Scientist: The site on this target, a MaoC-like domain-containing protein from Microvirga, features a loop tryptophan with arginines nearby. We start with a 66-residue minibinder.

Target: MAEPLRVRQASDLGQFLHQPLGPTAWRRVGQDAITAFAALTTDPQWIHVDLARAADELSGGRTIVPGHLLLALLPSLVRETYVVTEARSSWLAALRNVRFRQAIGCDAPFRLCGRLLAVRQRGLTTFVEMQCELVLADRTVAMEVHRVDAFRS

Starting binder: MDPSMTRKEKISAIYAEVIEKQNDAIDKVLKAAGDDDFAPETEAALLQVTKDFHAEYKRRIKALDQ

A model of the two together, with the target as the first chain:
Amino acid sequence: MAEPLRVRQASDLGQFLHQPLGPTAWRRVGQDAITAFAALTTDPQWIHVDLARAADELSGGRTIVPGHLLLALLPSLVRETYVVTEARSSWLAALRNVRFRQAIGCDAPFRLCGRLLAVRQRGLTTFVEMQCELVLADRTVAMEVHRVDAFRS
Amino acid sequence: MDPSMTRKEKISAIYAEVIEKQNDAIDKVLKAAGDDDFAPETEAALLQVTKDFHAEYKRRIKALDQ
């Protein structure tokens, strides 16, 4: 398991543009988490929560991790690729160009591969733009997103 | 398996049993890999575990419906 890239200030990330970040450790999402997320978001679609129907009707035979849950996992996954150790605070500024190319099945392993696209300083705030991909064990890219985080010094 | 269970309950039980075996296998693969998550052998082993789950789960479901 690779250590995350560590910088003191977000602006220091500029020297690592276009270099690969991660991949993270392999992640899995179990049925209990999927069902809880679907209930929390009041969207318990059968493809996420109905094991019997998934066995009969879905090609992988397993339920599918909700796409929004995959997006919700990004902060912890990104933290495995880089950390800004002296930021006063940080927040999600944008998610752009989200594409779901392949379903990720319940308990199927995936990991995040990333690449820094830009580092833009605006006053005391630095915006860090990262291309993120969730990649399956067969190297299929299941999800891609252009994520922007803001760091305050 | 309790013969009074519905088909839905039986499938859920089968899934739980098969996924437990898959997760144990994944944990073994990752423990053996240690810090070398980039190795092609690790990727191939994880893919094989996923294929084994799929095959076993389908076998168990087919047996249930006979």

Colleague: Nothing here is measured in a lab; all structures are computed, and each effect is judged from a prediction model's assessment of the interface.

Scientist: In the first trial, binder I19 in helix 1 rests on target D107, and T50 in helix 2 grazes target R62 and P109. Would predicted binding be better or worse after I19R and T50D?

Colleague: Worse, apparently. No reliable pose emerges, so I can't blame either new charge alone. The starting binder remains the working design.

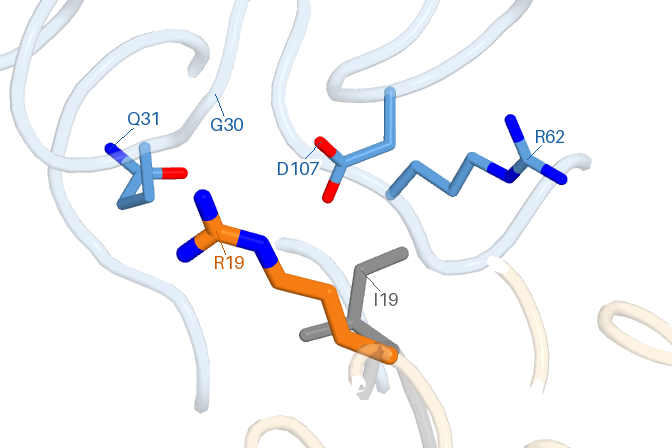
I19R near target Q31, R62 and D107, with the old side chain gray, the new one orange and target residues blue. Only one of the repeated predictions is pictured each time, with dashes for its possible hydrogen bonds; the discussion ignores those that don't recur across predictions.

Scientist: The binder's loop residue F38 lies against target P23. How would you classify the effect of F38D on computed binding?

Colleague: Greatly increased, so F38D enters the working design. Aspartate still touches P23, and the contacts don't explain the gain. A negative charge may suit nearby target R111.

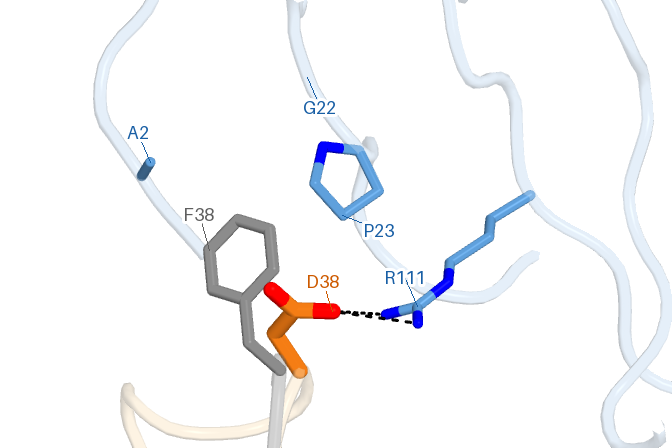
F38D with target P23 and R111.

Scientist: Binder D37 touches target W26 and hydrogen-bonds through its backbone to W26 and R111, while D38 meets P23. Is the D37G, D38L variant predicted to bind worse than the working design?

Colleague: Yes, far worse. The pose changes, with G37 lacking a steady partner and L38 against target L92 and A93. Removing two loop acids may undo the original anchoring.

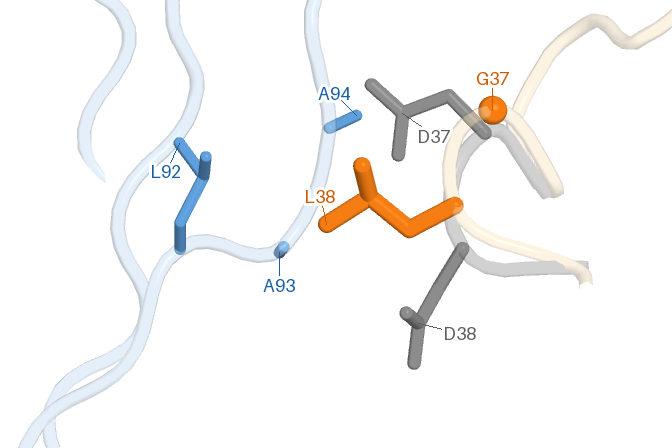
D37G and D38L in an overlay of the binders, with target L92, A93 and A94.

Scientist: Binder L30 in helix 1 and E43 in helix 2 both touch target W26, and E43 forms salt bridges with target R111 and R139. Your verdict on L30F with E43I?

Colleague: Much looser in the prediction, with no trustworthy pose. Isoleucine cannot form salt bridges and phenylalanine may crowd the tryptophan, so either could be responsible.

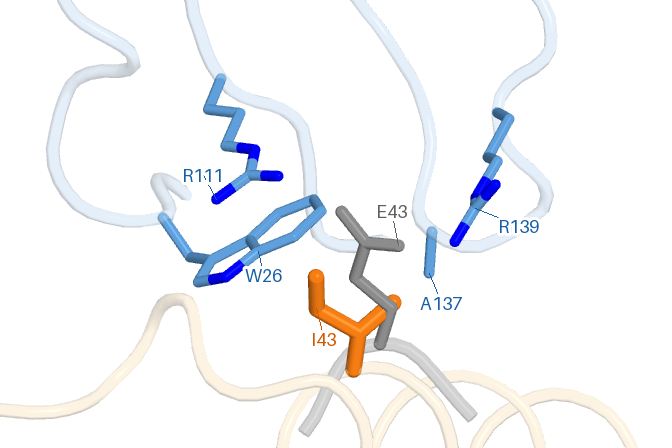
E43I with target W26, R111 and R139.

Scientist: Would T50H, where the threonine skims target R62 and P109, be expected to mature affinity?

Colleague: No, predicted affinity erodes. Histidine hydrogen-bonds to R62, but binder D37 stops packing against target W26. The larger side chain may shift the binder.

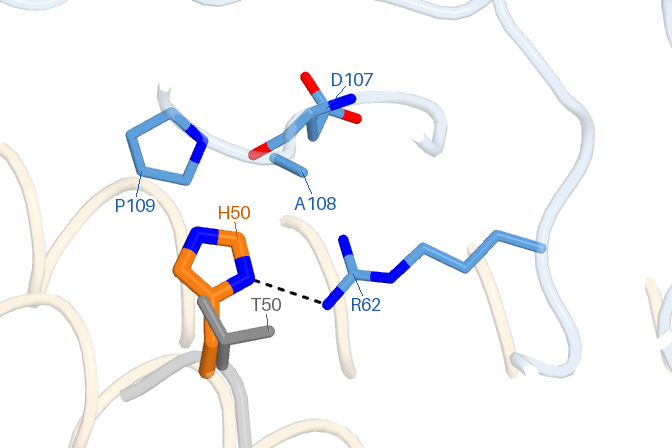
T50H with target R62, D107 and P109.

Scientist: Binder L30 sits against target W26, which T42 in helix 2 only brushes. Do L30F and T42F raise, lower or preserve modelled binding?

Colleague: They lower it sharply, leaving the pose uncertain. There may be too little room for two added rings beside the tryptophan.

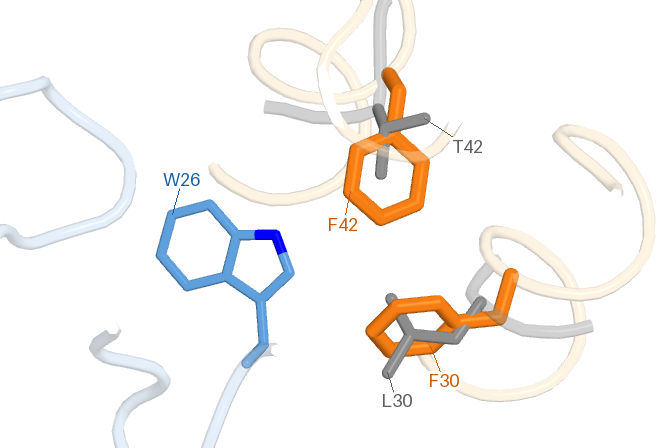
L30F and T42F around target W26.

Scientist: In helix 1, binder R7 forms a salt bridge with target D56, and D27 forms one with target R28. Better or worse after R7L and D27E?

Colleague: Worse, by the prediction. E27 keeps its bridge, while L7 has no lasting contact. The lost charge pair is the likelier cause, though it isn't tested alone.

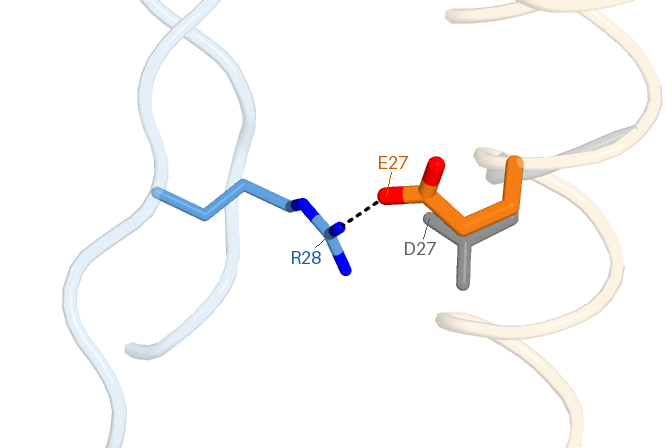
D27E with target R28.

Scientist: Binder L47 in helix 2 leans on target D138. Does L47G leave predicted binding increased, decreased or unchanged?

Colleague: Decreased. Glycine hardly reaches target A137, and binder D37 loses its packing against target W26. Glycine probably costs both contact surface and helix stability.

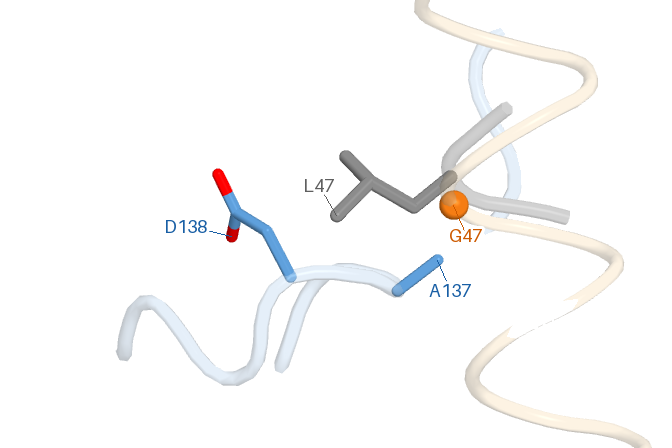
L47G with target A137 and D138.

Scientist: Back to binder E43, which touches target W26 and pairs with R111 and R139. Is the E43L variant expected to bind worse?

Colleague: Yes, worse. Leucine packs against W26 and R139 but loses both bridges. Binder D37 picks up one to R111, and D38 leaves target P23. Packing apparently can't replace this glutamate's charge.

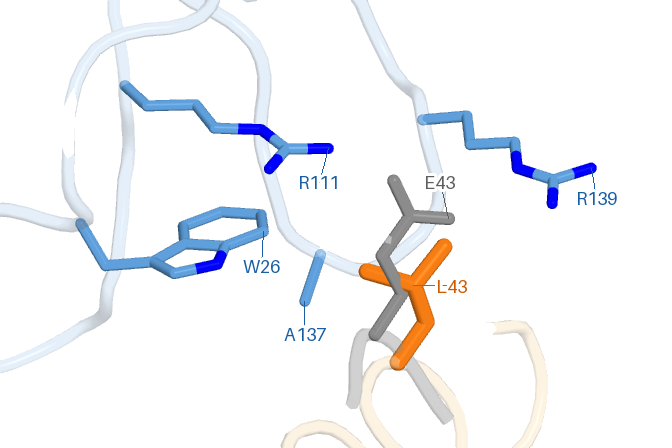
E43L with target W26, R111 and R139.

Scientist: In helix 1, binder I11 contacts target A52, and S12 just reaches target L51. Tighter, looser or the same with I11V and S12T?

Colleague: Tighter, as modelled, and both join the working design. V11 touches L51 and A52, T12 packs against L51, and binder I61 reaches target A55, although binder D65 nears the like-charged target D56. Compact, branched side chains may fit this hydrophobic patch more closely.

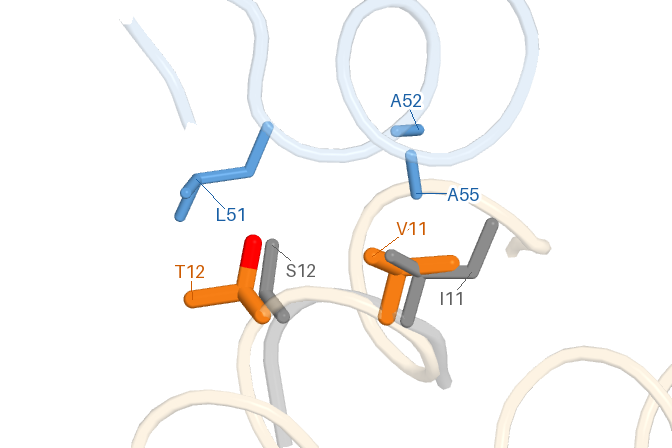
I11V and S12T with target L51, A52 and A55.

Scientist: Binder E43 bridges target R111 and R139, and F53 in helix 2 lies along target R62. Would E43I with F53L count as affinity maturation?

Colleague: No, computed affinity drops steeply, and no dependable pose remains. That fits a need for glutamate at 43, but losing the ring against R62 could also matter.

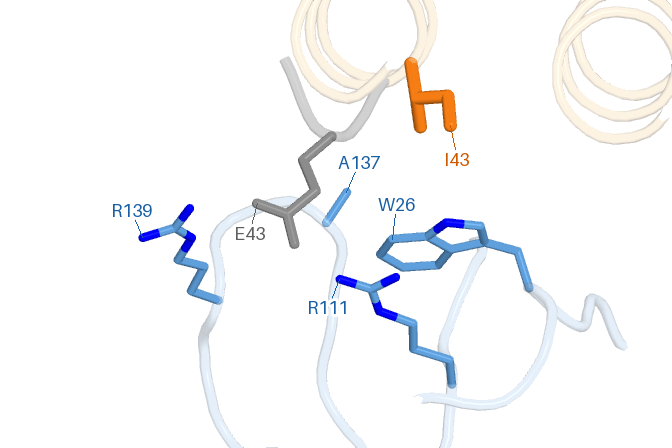
E43I, with the variant overlaid on the earlier pose, beside target W26, R111 and R139.

Scientist: Binder V11 meets target L51 and A52, and I26, also in helix 1, meets target R28 and P109. What do V11L and I26V do to predicted binding?

Colleague: They lower it greatly. L11 keeps only A52, while V26 keeps both partners. New contacts appear elsewhere, including a salt bridge from binder D38 to target R111, so the contacts don't explain so large a loss.

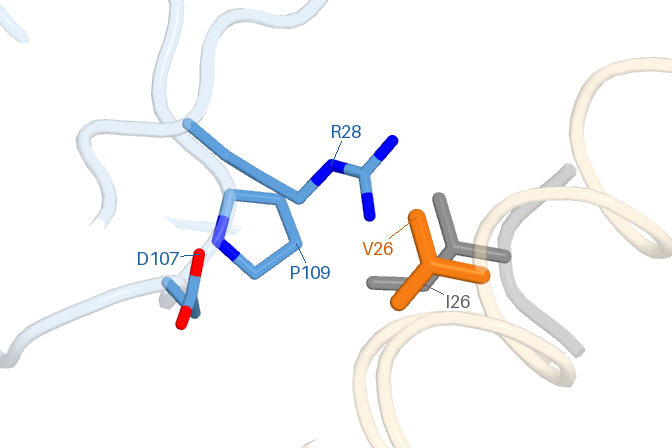
I26V with target R28, D107 and P109.

Scientist: Binder L46 in helix 2 rests against target W26. Should we expect better or worse binding after L46Y?

Colleague: Far worse in the model, which finds no convincing pose. Tyrosine is probably too bulky or polar for this spot.

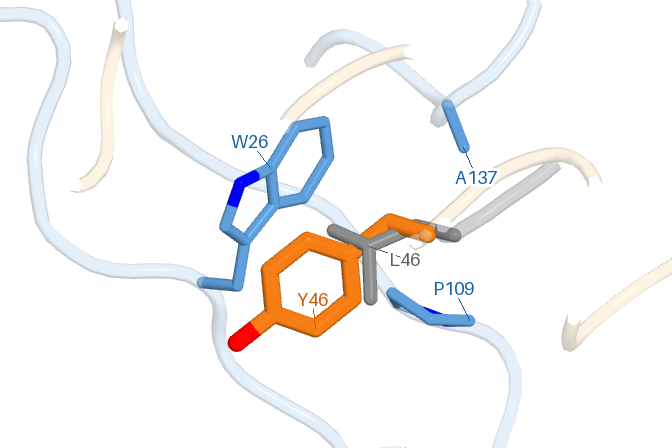
L46Y with target W26, P109 and A137.

Scientist: Binder D37 now packs against and hydrogen-bonds with target M1 and W26, while Y57 in helix 2 touches target A55. How do you classify D37Q with Y57L?

Colleague: Predicted binding is greatly increased, and both are carried forward. Q37 packs against target A25 and W26 and adds a hydrogen bond to the W26 backbone, while L57 touches A55 and target G61. Binder Y15 trades its hydrogen bond to target D107 for bonds to T63 and packing on R62. Binder V11 leaves target L51, and H54 loses its bond to target G60. Glutamine's reach and leucine's smaller size may both help, but I can't separate them.

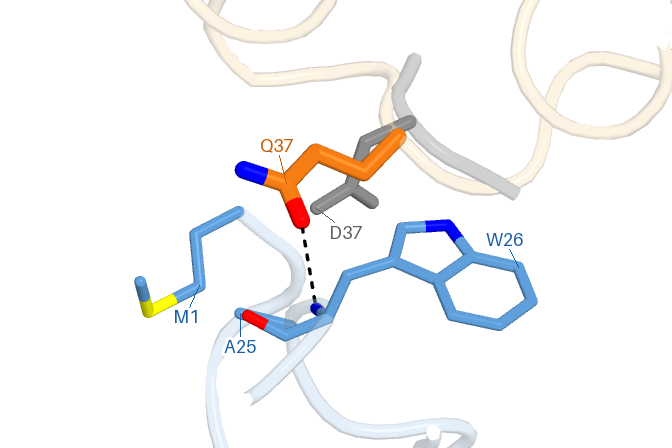
D37Q with target M1, A25 and W26.

Scientist: Binder Q37 holds target A25 and W26, and E43 touches target W26 and A137 while bridging R111 and R139. Does the Q37N, E43M variant fall below the working design?

Colleague: Yes, its predicted binding is far worse, with no credible pose. Asparagine may be too short for the backbone bond, and methionine has no charge to offer the arginines.

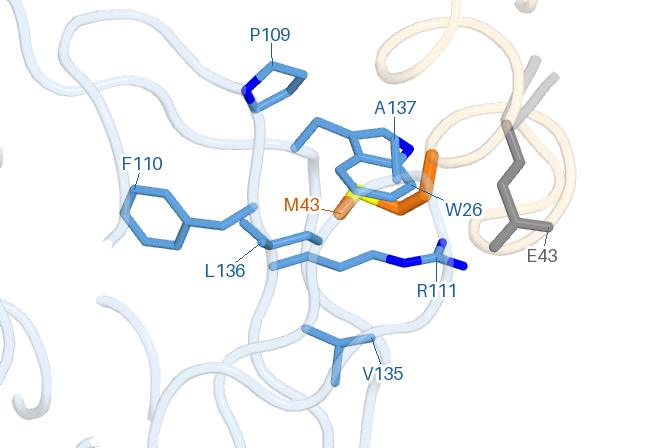
E43M, with the variant overlaid on the earlier pose, beside target W26, R111 and A137.

Scientist: Binder I26 contacts target R28 and P109, and L30 contacts target W26. What is the verdict on I26L with L30I?

Colleague: Looser, as computed. L26 keeps its partners, but I30 scarcely reaches W26. Binder T50 gains a backbone hydrogen bond to target R62, while Q37, E43 and I61 each lose a packing contact. Side-chain shape seems to matter even at equal size.

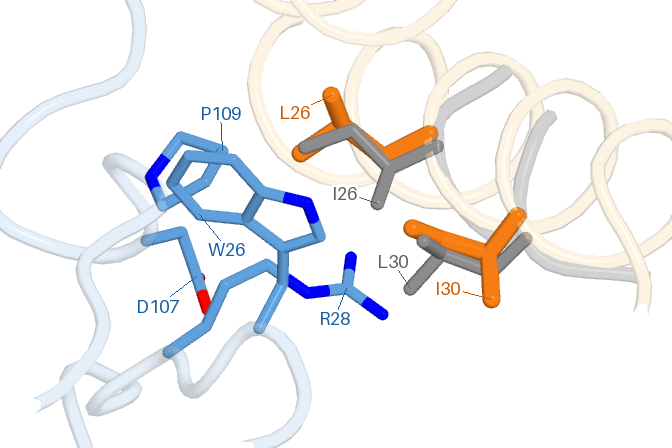
I26L and L30I with target W26, R28 and P109.

Scientist: Binder E43 pairs with target R111 and R139, and L57 covers target A55 and G61. Would E43D with L57G be expected to mature affinity?

Colleague: No, predicted affinity erodes badly, and the pose is unresolved. Aspartate keeps the charge but may fall short of the arginines, while glycine removes packing and may weaken the helix.

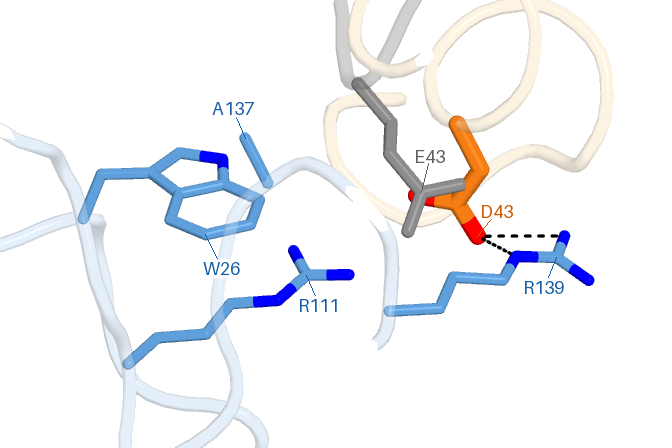
E43D with target W26, R111 and R139.

Scientist: Which design is best overall?

Colleague: The one carrying I11V, S12T, D37Q, F38D and Y57L. Its interface is confidently modelled, and its predicted binding is far better than the starting binder's.

Final binder: MDPSMTRKEKVTAIYAEVIEKQNDAIDKVLKAAGDDQDAPETEAALLQVTKDFHAELKRRIKALDQ

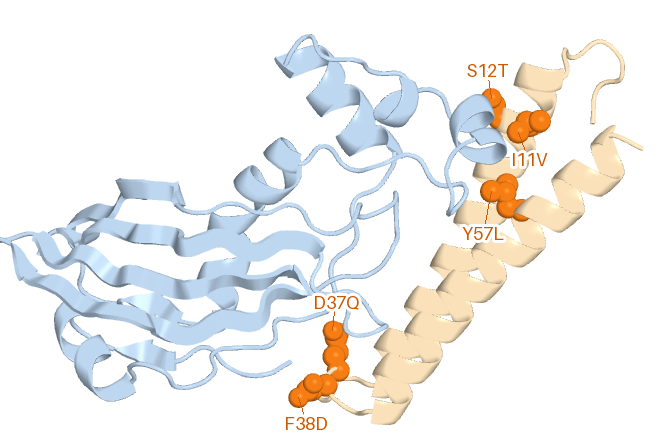
The final complex, with the target pale blue, the binder pale orange and side chains that differ from the start as orange spheres.

Scientist: So what does this target want from a binder?

Colleague: Around target W26, the predictions favor leucines at binder positions 30 and 46 and glutamine at 37 to reach the backbone. They favor acids facing the target's arginines: E43 for R111 and R139, D38 for R111, and D27 for R28. Binder R7 complements target D56, and L47 covers target A137 and D138. Along target L51, A52 and A55, they favor modestly sized V11, T12 and L57, with Y15 bonding to target T63 and F53 lying on R62.

They argue against aromatic rings at binder positions 30, 38 and 46, an uncharged residue at 43, histidine at 50, and glycine at contact positions. The evidence is firmest for single substitutions at 38, 43, 46, 47 and 50; the rest depends on paired substitutions or modelled contacts.